The target was a bacterial arsenate reductase.

Target sequence: MSMQLICTKTCGTCRKAVALLEDKGIAFEYREYRKDPLSKEELLDVLRKLGVGPREVLRTRDANKLGLRGDESDAELIDLMAEHPMLLQRPIGIVGEKAALGRPPEALLEIV

Starting minibinder sequence: SLFIAFLQRLVREIERALNRLMPRIRRELRRRMGPRRAERVFKRIWNEKTDFMDDIGEPVYILAEEERERRRRNQ

The predicted pose of the binder on its target:
């Protein structure tokens, strides 16, 4: 079962994660999520597998650019993240029912 | 371009400088709050540093990519 890697190429940590997986010989399927965004259903599934709420994977700097004040409900954040892919922290790896946030990239190795 | 290469070098130099400061920050945290709490706080600081570096590196990466695309079209 290969990893799905949710990434964007303009992100330095994503490039480091790709380099790590390639160095370790770990097969992965790259999803450029800013061009191929996660649906709301996919986002909910990722959050369930990560075991976190949406605020834990919210990019604060991008949220501030959109004028978010920090009082948004989880439901509101999930809708916003589906609409605005840049709000989602990356990289994220998924293997079956397990997921990990690749910060640092080595965390991705825990779910293989 | 020489300008884009300069920006790429600057981003790398900023990261190196921040990384050199991390052991000093870690030592001070351990002195002030003990090792267990210090490690939790340090991990947060390291993650914020990484996010910052990704954010400032992104526009430079985009500029470099655009220049490469432009040169390819003009060949």
């Amino acid at each position: 079962m290969s990893m799905q890697l949710i990434c964007t190429k303009t992100c330095g940590t994503c490039r480091k994660a790709v380099a790590l997986l390639e160095d370790k010989g770990i097969a992965f399927e790259y999803r450029e999520y800013r061009k191929d965004p996660l649906s709301k259903e996919e986002l909910l599934d990722v959050l369930r597998k990560l075991g976190v709420g949406p605020r834990e994977v919210l990019r604060t700097r991008d949220a501030n650019k959109l004028g978010l004040r920090g009082d948004e409900s989880d439901a509101e954040l999930i809708d916003l993240m589906a609409e605005h892919p840049m709000l989602l922290q990356r990289p994220i790896g998924i293997v079956g029912e397990k997921a990990a946030l690749g910060r640092p990239p080595e965390a991705l190795l825990e779910i293989v | 371009s020489l300008f884009i290469a300069f920006l790429q070098r600057l981003v790398r130099e900023i990261e190196r400088a921040l990384n050199r400061l991390m052991p000093r920050i870690r030592r001070e945290l351990r002195r002030r709050m003990g090792p267990r709490r210090a490690e939790r706080v340090f991990k947060r600081i390291w993650n914020e540093k990484t996010d910052f570096m990704d954010d400032i590196g992104e526009p430079v990466y985009i500029l470099a990519e655009e220049e490469r695309e432009r040169r390819r079209r003009n060949q």

All structures and binding outcomes described here were predicted by computation, and none was measured.

## Mutant 1: I56L

The edit I56L replaced Ile56, a residue in the binder's second helix with no stable target contact. The mutant was a better predicted binder than the starting design and became the baseline. Leu56 made no lasting contact either, so the interface did not explain the gain. Leucine's greater preference for helices may have contributed.

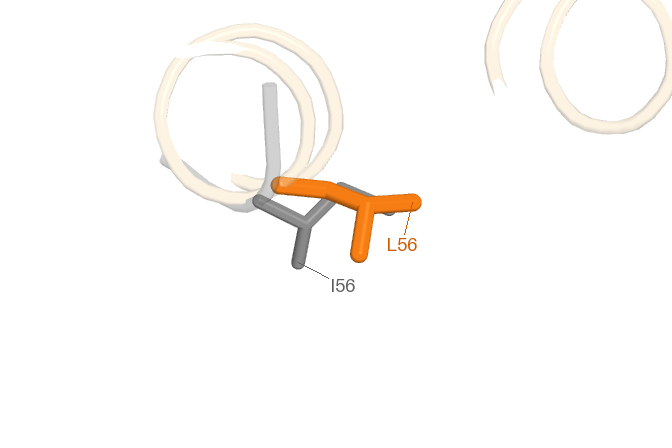
The I56L site, with no target residue near enough to draw; close-ups show old side chains in gray, new ones in orange and target residues in blue. Here and below, any dashes link polar atoms that lie close in one sampled model; a bond that most other predictions lack is treated as absent in the text.

## Mutant 2: T50D and D54T

T50D and D54T both altered the second helix. Thr50 had grazed target Thr13 and Arg103, while Asp54 had packed against target Cys11, Gly12 and Thr13, hydrogen-bonded to the Thr13 backbone and side chain, and formed a salt bridge with Arg103. The pair was predicted to impair binding severely and was dropped. No reliable binding pose emerged. Loss of the Asp54 carboxylate was a plausible cause, although the edits could not be separated.

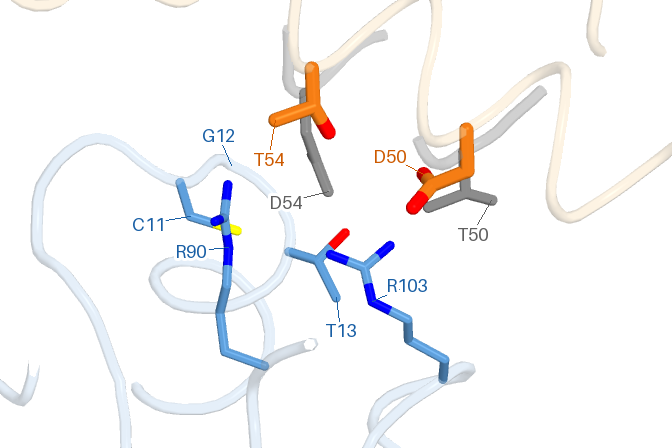
T50D and D54T overlaid on the baseline pose, with target Cys11, Gly12, Thr13, Arg90 and Arg103.

## Mutant 3: D54N and E65D

D54N neutralized the aspartate facing target Thr13 and Arg103, and E65D shortened a second-helix glutamate paired with target Lys9. This mutant came out far behind in the prediction, and the baseline stood. The binder could not be placed with confidence. Asparagine preserves aspartate's shape, which suggested a need for charge at position 54, but E65D may also have contributed.

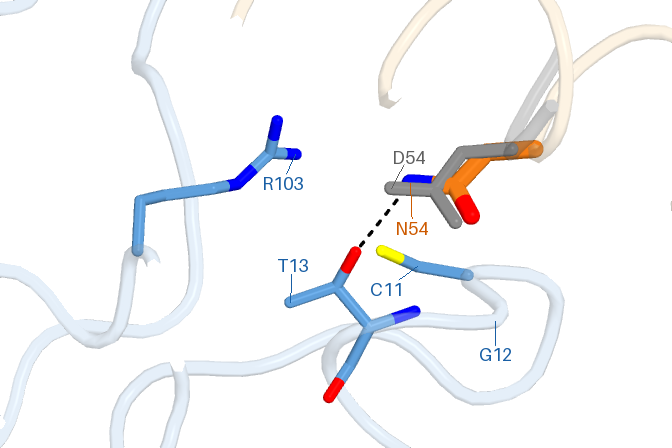
D54N with target Cys11, Gly12, Thr13 and Arg103.

## Mutant 4: D51S

D51S replaced a second-helix aspartate that had formed salt bridges with target Arg59 and Arg103 and a hydrogen bond to Gln89. The edit was predicted to improve binding and joined I56L in the baseline. Ser51 hydrogen-bonded to target Arg59, Arg61 and Gln89, and its backbone also bonded to Arg61. Binder Thr50 gained a hydrogen bond to target Arg103. A small hydroxyl apparently fitted this polar site better than a carboxylate, despite the surrounding positive charge.

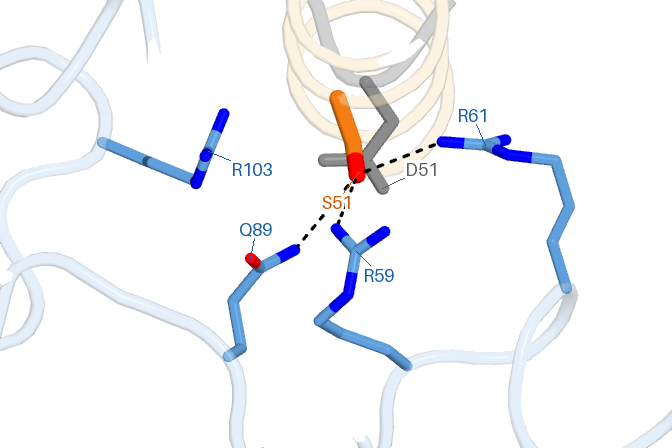
D51S with target Arg59, Arg61, Gln89 and Arg103.

## Mutant 5: W46T

W46T removed a second-helix tryptophan that had no persistent contact with the target. The result was a much poorer predicted binder and was not kept. Thr46 made no stable contact either, but other binder residues were affected. The hydrogen bonds from Thr50 to target Arg103 and from Ser51 to target Arg59 disappeared, as did Asp54's packing against target Cys11, while Asp55 gained packing against target Arg61. A small, branched residue may have supported the helix less well.

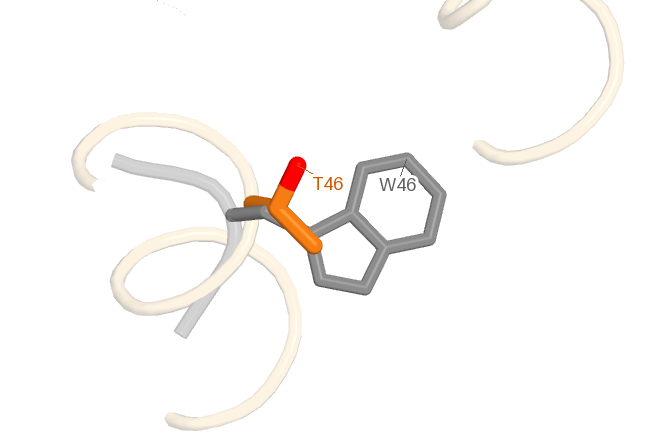
The W46T site, with no target residue close enough to show.

## Mutant 6: F52L

F52L changed a second-helix phenylalanine that had only brushed target Arg61. Predicted binding was essentially unchanged, and the baseline was retained. Leu52 packed against Arg61, whose long side chain offers some nonpolar surface, but the closer contact brought no evident advantage by itself.

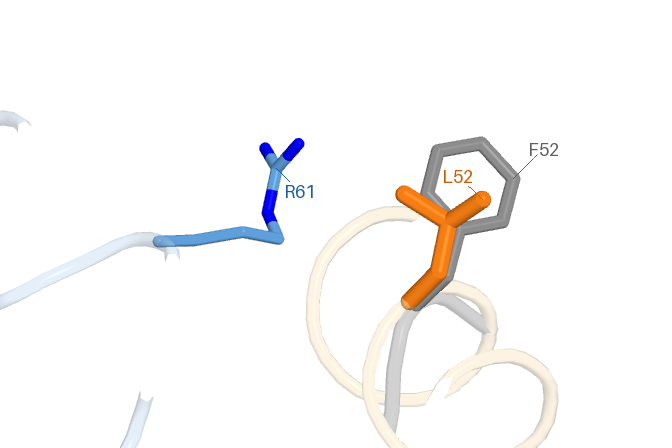
F52L beside target Arg61.

## Mutant 7: N47I and F52L

N47I was combined with F52L in the second helix. Asn47 had made marginal contact with target Arg103 and Pro104, as Phe52 had with Arg61. The mutant came out ahead in the prediction, and both edits entered the baseline. Ile47 packed against target Leu101 and Arg103, and Leu52 against Arg61. New hydrogen bonds linked binder Glu48 to target Thr60 and the binder's Thr50 backbone to target Arg103. Because F52L alone had been neutral, the gain probably came from the nonpolar packing of Ile47, either independently or together with Leu52.

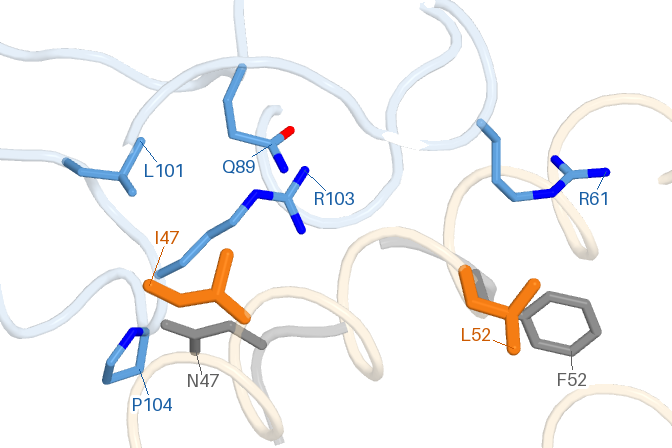
N47I and F52L with target Arg61, Gln89, Leu101, Arg103 and Pro104.

## Mutant 8: E58S and Y61R

E58S and Y61R lay farther along the second helix. Glu58 had packed against and hydrogen-bonded to target Thr10 and formed a salt bridge with Arg34, while Tyr61 had rested on target Lys9, Thr10 and Arg15. Together the edits were predicted to impair binding greatly, and neither was kept. Both new residues hydrogen-bonded to the Thr10 backbone, but the Arg34 bridge was gone and binder Asp54 lost its packing against target Cys11. The binder's new Arg61 lay against target Arg15, bringing like charges together. Repulsion and lost contacts probably both mattered.

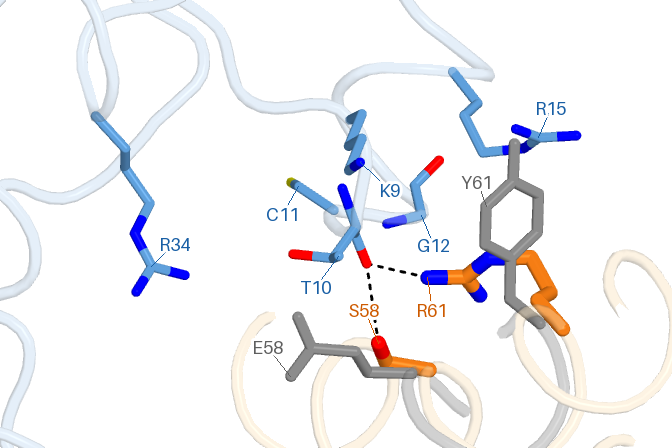
E58S and Y61R with target Lys9, Thr10, Cys11, Gly12, Arg15 and Arg34.

## Mutant 9: L21V and F42Y

L21V in the first helix and F42Y in the second altered residues without sustained target contacts. The mutant came out level with the baseline in the prediction and was not adopted. Val21 and Tyr42 also stayed out of the interface, and the fold apparently tolerated this conservative pair.

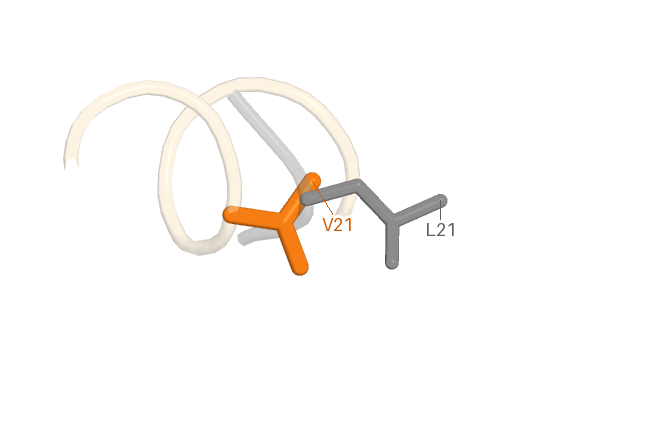
The L21V site, with no target residue within drawing range.

## Mutant 10: R44A and D54F

R44A truncated a second-helix arginine that had hydrogen-bonded to the backbone of target Glu56. D54F put an aromatic ring in place of the aspartate contacting target Cys11 to Thr13 and Arg103. This was a far poorer predicted binder, so the baseline remained. The prediction gave no dependable arrangement of the complex. Phenylalanine could supply none of aspartate's polar side-chain bonds, though removing Arg44 may have added to the loss.

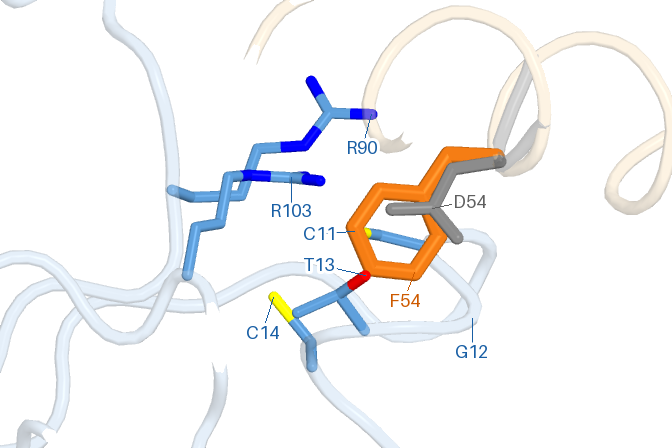
D54F overlaid on the baseline pose, with target Cys11 to Cys14, Arg90 and Arg103.

## Mutant 11: R44Q and D54Q

R44Q and D54Q placed glutamine at the same positions, replacing the arginine bonded to target Glu56 and the aspartate bonded to target Thr13 and Arg103. In the prediction, the mutant fell far behind and was discarded. Its position on the target was uncertain. Glutamine can form hydrogen bonds but is uncharged and longer than aspartate, so polarity alone may have been insufficient at position 54. Neither edit was tested separately.

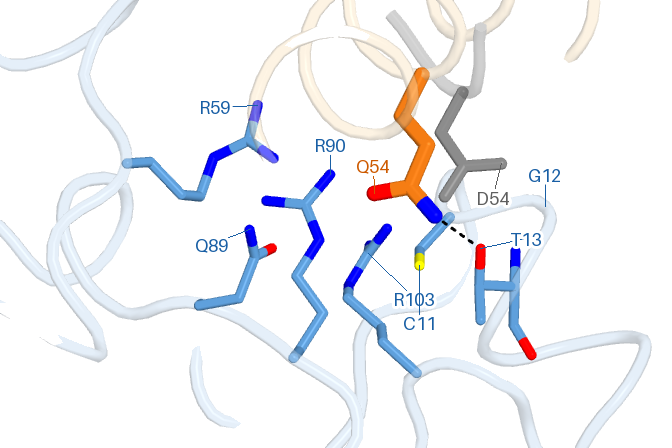
D54Q with target Cys11 to Thr13, Arg59, Gln89, Arg90 and Arg103.

## Mutant 12: E65W

E65W exchanged the glutamate that formed a salt bridge with target Lys9 for tryptophan. The edit was predicted to impair binding sharply and was rejected. No trustworthy pose was available to show new contacts. A bulky, largely nonpolar ring may have been hard to accommodate at this polar end of the interface, quite apart from the change in charge.

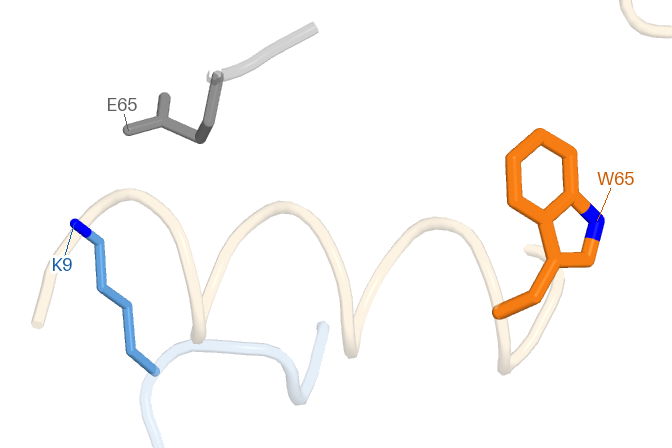
E65W overlaid on the baseline pose, beside target Lys9.

## Mutant 13: L52H

L52H replaced the leucine that lay against target Arg61. The mutant was a much poorer predicted binder, and Leu52 stayed. The complex could not be modelled with confidence. Since both phenylalanine and leucine had been tolerated here, histidine's polarity was a likelier cause than its ring shape.

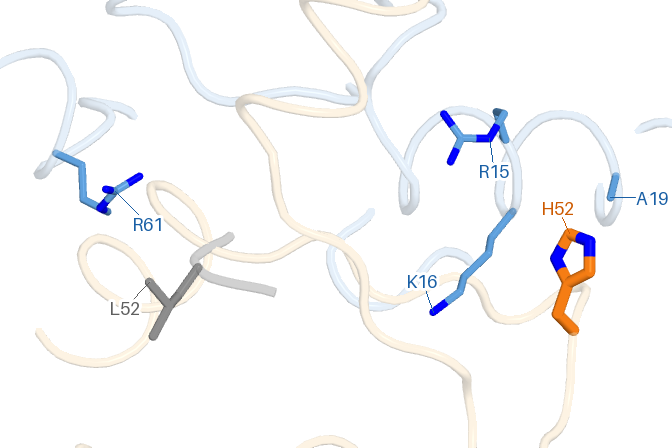
L52H overlaid on the baseline pose, with target Arg15, Lys16, Ala19 and Arg61.

## Mutant 14: R36E

R36E reversed the charge of a residue early in the second helix that had no regular target contact. The edit made little difference to predicted binding and was not carried forward. Glu36 did not engage the target either, suggesting that negative charge placed away from the interface offered little against this basic site.

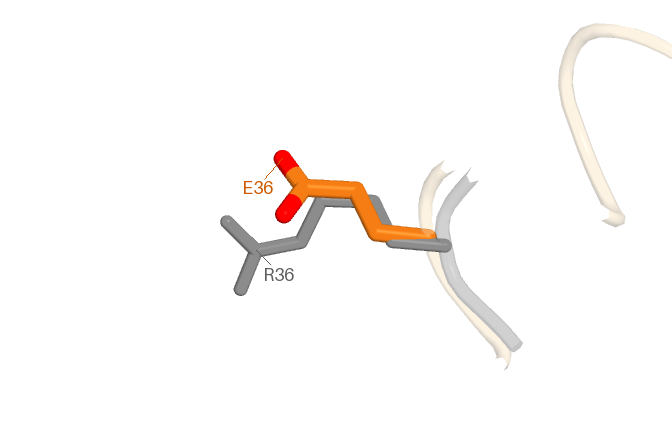
The R36E site, with no target residue near enough to appear.

## Mutant 15: S51W and D54L

S51W replaced the serine hydrogen-bonded to target Arg59 and Gln89, and D54L replaced the aspartate held against target Cys11 to Thr13 and Arg103. The pair came out far behind in the prediction, leaving the baseline unchanged. No convincing bound pose was found. Both edits put nonpolar bulk where short side chains had made polar bonds, and either could have disrupted the interface.

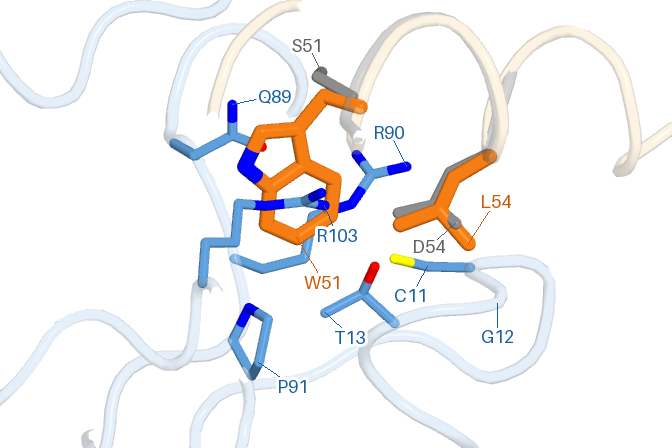
S51W and D54L overlaid on the baseline pose, with target Cys11 to Thr13, Gln89 to Pro91 and Arg103.

## Mutant 16: D54Y

D54Y changed only the aspartate that linked the target's Cys11 to Thr13 segment with Arg103. It was predicted to impair binding severely and was set aside. The binder no longer had a well-defined placement, so an edit at this position alone was enough to upset the modelled complex. A compact carboxylate probably suited the site because it could accept a backbone hydrogen bond at the start of a target helix while pairing with arginine. Tyrosine offered neither that size nor that charge.

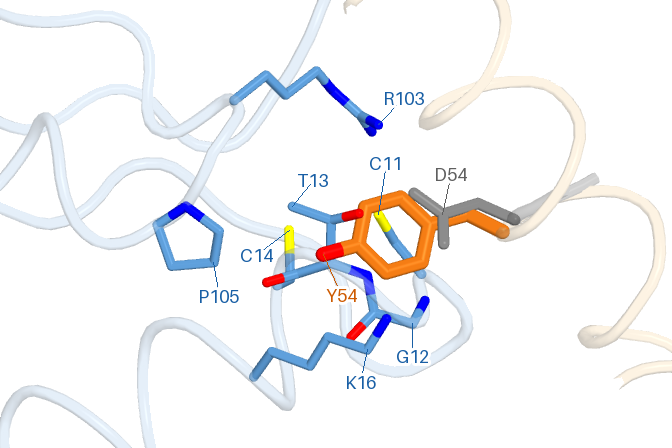
D54Y overlaid on the baseline pose, with target Cys11 to Cys14, Lys16, Arg103 and Pro105.

## Mutant 17: E65Q

E65Q converted the glutamate paired with target Lys9 into a neutral amide of similar size. The mutant was a comparable predicted binder, and the baseline kept Glu65. Gln65 made only glancing contact with Lys9, while binder Asp54 gained a hydrogen bond to the backbone of target Gly12. The salt bridge therefore seemed dispensable, pointing to bulk or hydrophobicity as the problem with E65W.

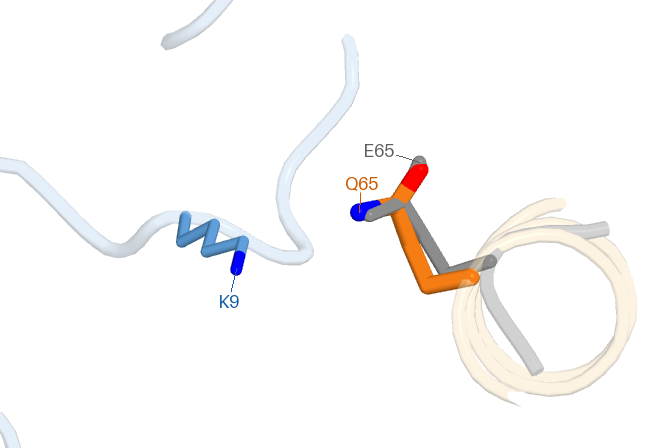
E65Q beside target Lys9.

## Mutant 18: T50A

T50A replaced a threonine that had hydrogen-bonded to target Arg103 through both side chain and backbone. The mutant came out behind in the prediction and was not retained. Ala50 only skimmed target Thr13 and Arg103. Binder Trp46 gained packing against target Arg103 and Pro104, and binder Asp54 bonded to the backbone of target Gly12, but these contacts apparently did not make up for the lost hydrogen bonds.

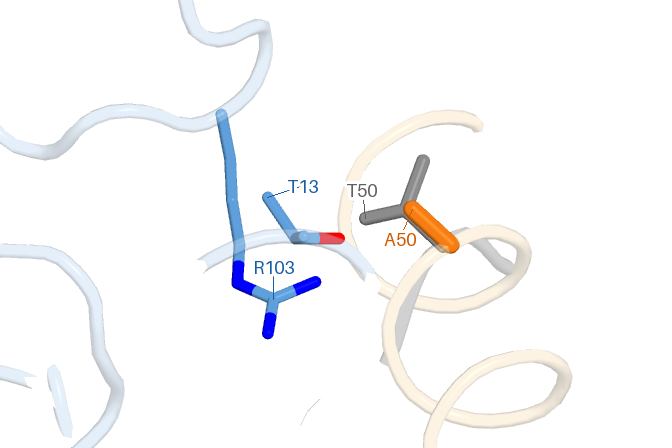
T50A with target Thr13 and Arg103.

## Final design

The best design carried N47I, D51S, F52L and I56L, and was a far better predicted binder than the starting design, with a confidently modelled interface.

Final sequence: SLFIAFLQRLVREIERALNRLMPRIRRELRRRMGPRRAERVFKRIWIEKTSLMDDLGEPVYILAEEERERRRRNQ

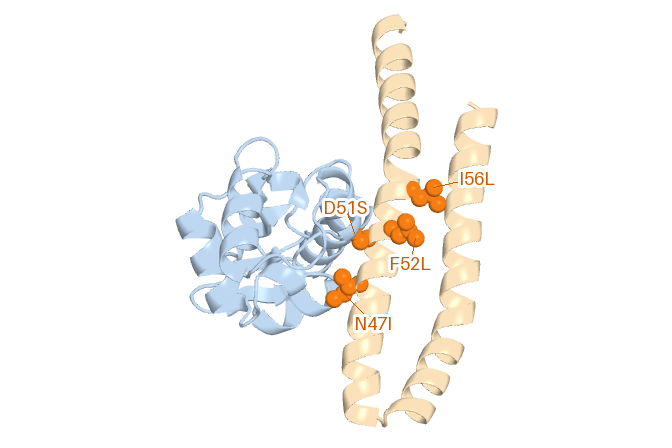
The whole final complex, with the target in pale blue, the binder in pale orange and side chains that differ from the start as orange spheres.

## What the predictions favored

The predictions favored a helix presenting acidic and small polar side chains to an arginine-rich target surface. Binder Asp54 appeared central, engaging target Cys11 to Thr13 and Arg103. Every mutant that replaced it fell far behind, although only D54Y did so without another edit. Nearby, small hydroxyl residues were preferred: Thr50 for target Arg103, and Ser51 for target Arg59 and Gln89. Nonpolar residues suited the flanks, with Ile47 against target Leu101 and Arg103, and leucine or phenylalanine at position 52 beside target Arg61.

Binder Glu58 and Tyr61, tested only together, were favored around target Thr10, Arg15 and Arg34, while position 65 accepted glutamate or glutamine. Binder Asp55 formed salt bridges with target Arg59 and Arg61 but was never varied. Trp46 and Leu56 were preferred despite lacking stable target contacts, possibly because they supported the binder's fold.

The predictions argued against replacing Asp54, trimming Thr50 to alanine, or placing threonine at binder position 46, histidine at 52 or tryptophan at 65. More tentatively, they also disfavored bulk at position 51 and a positive charge beside target Arg15.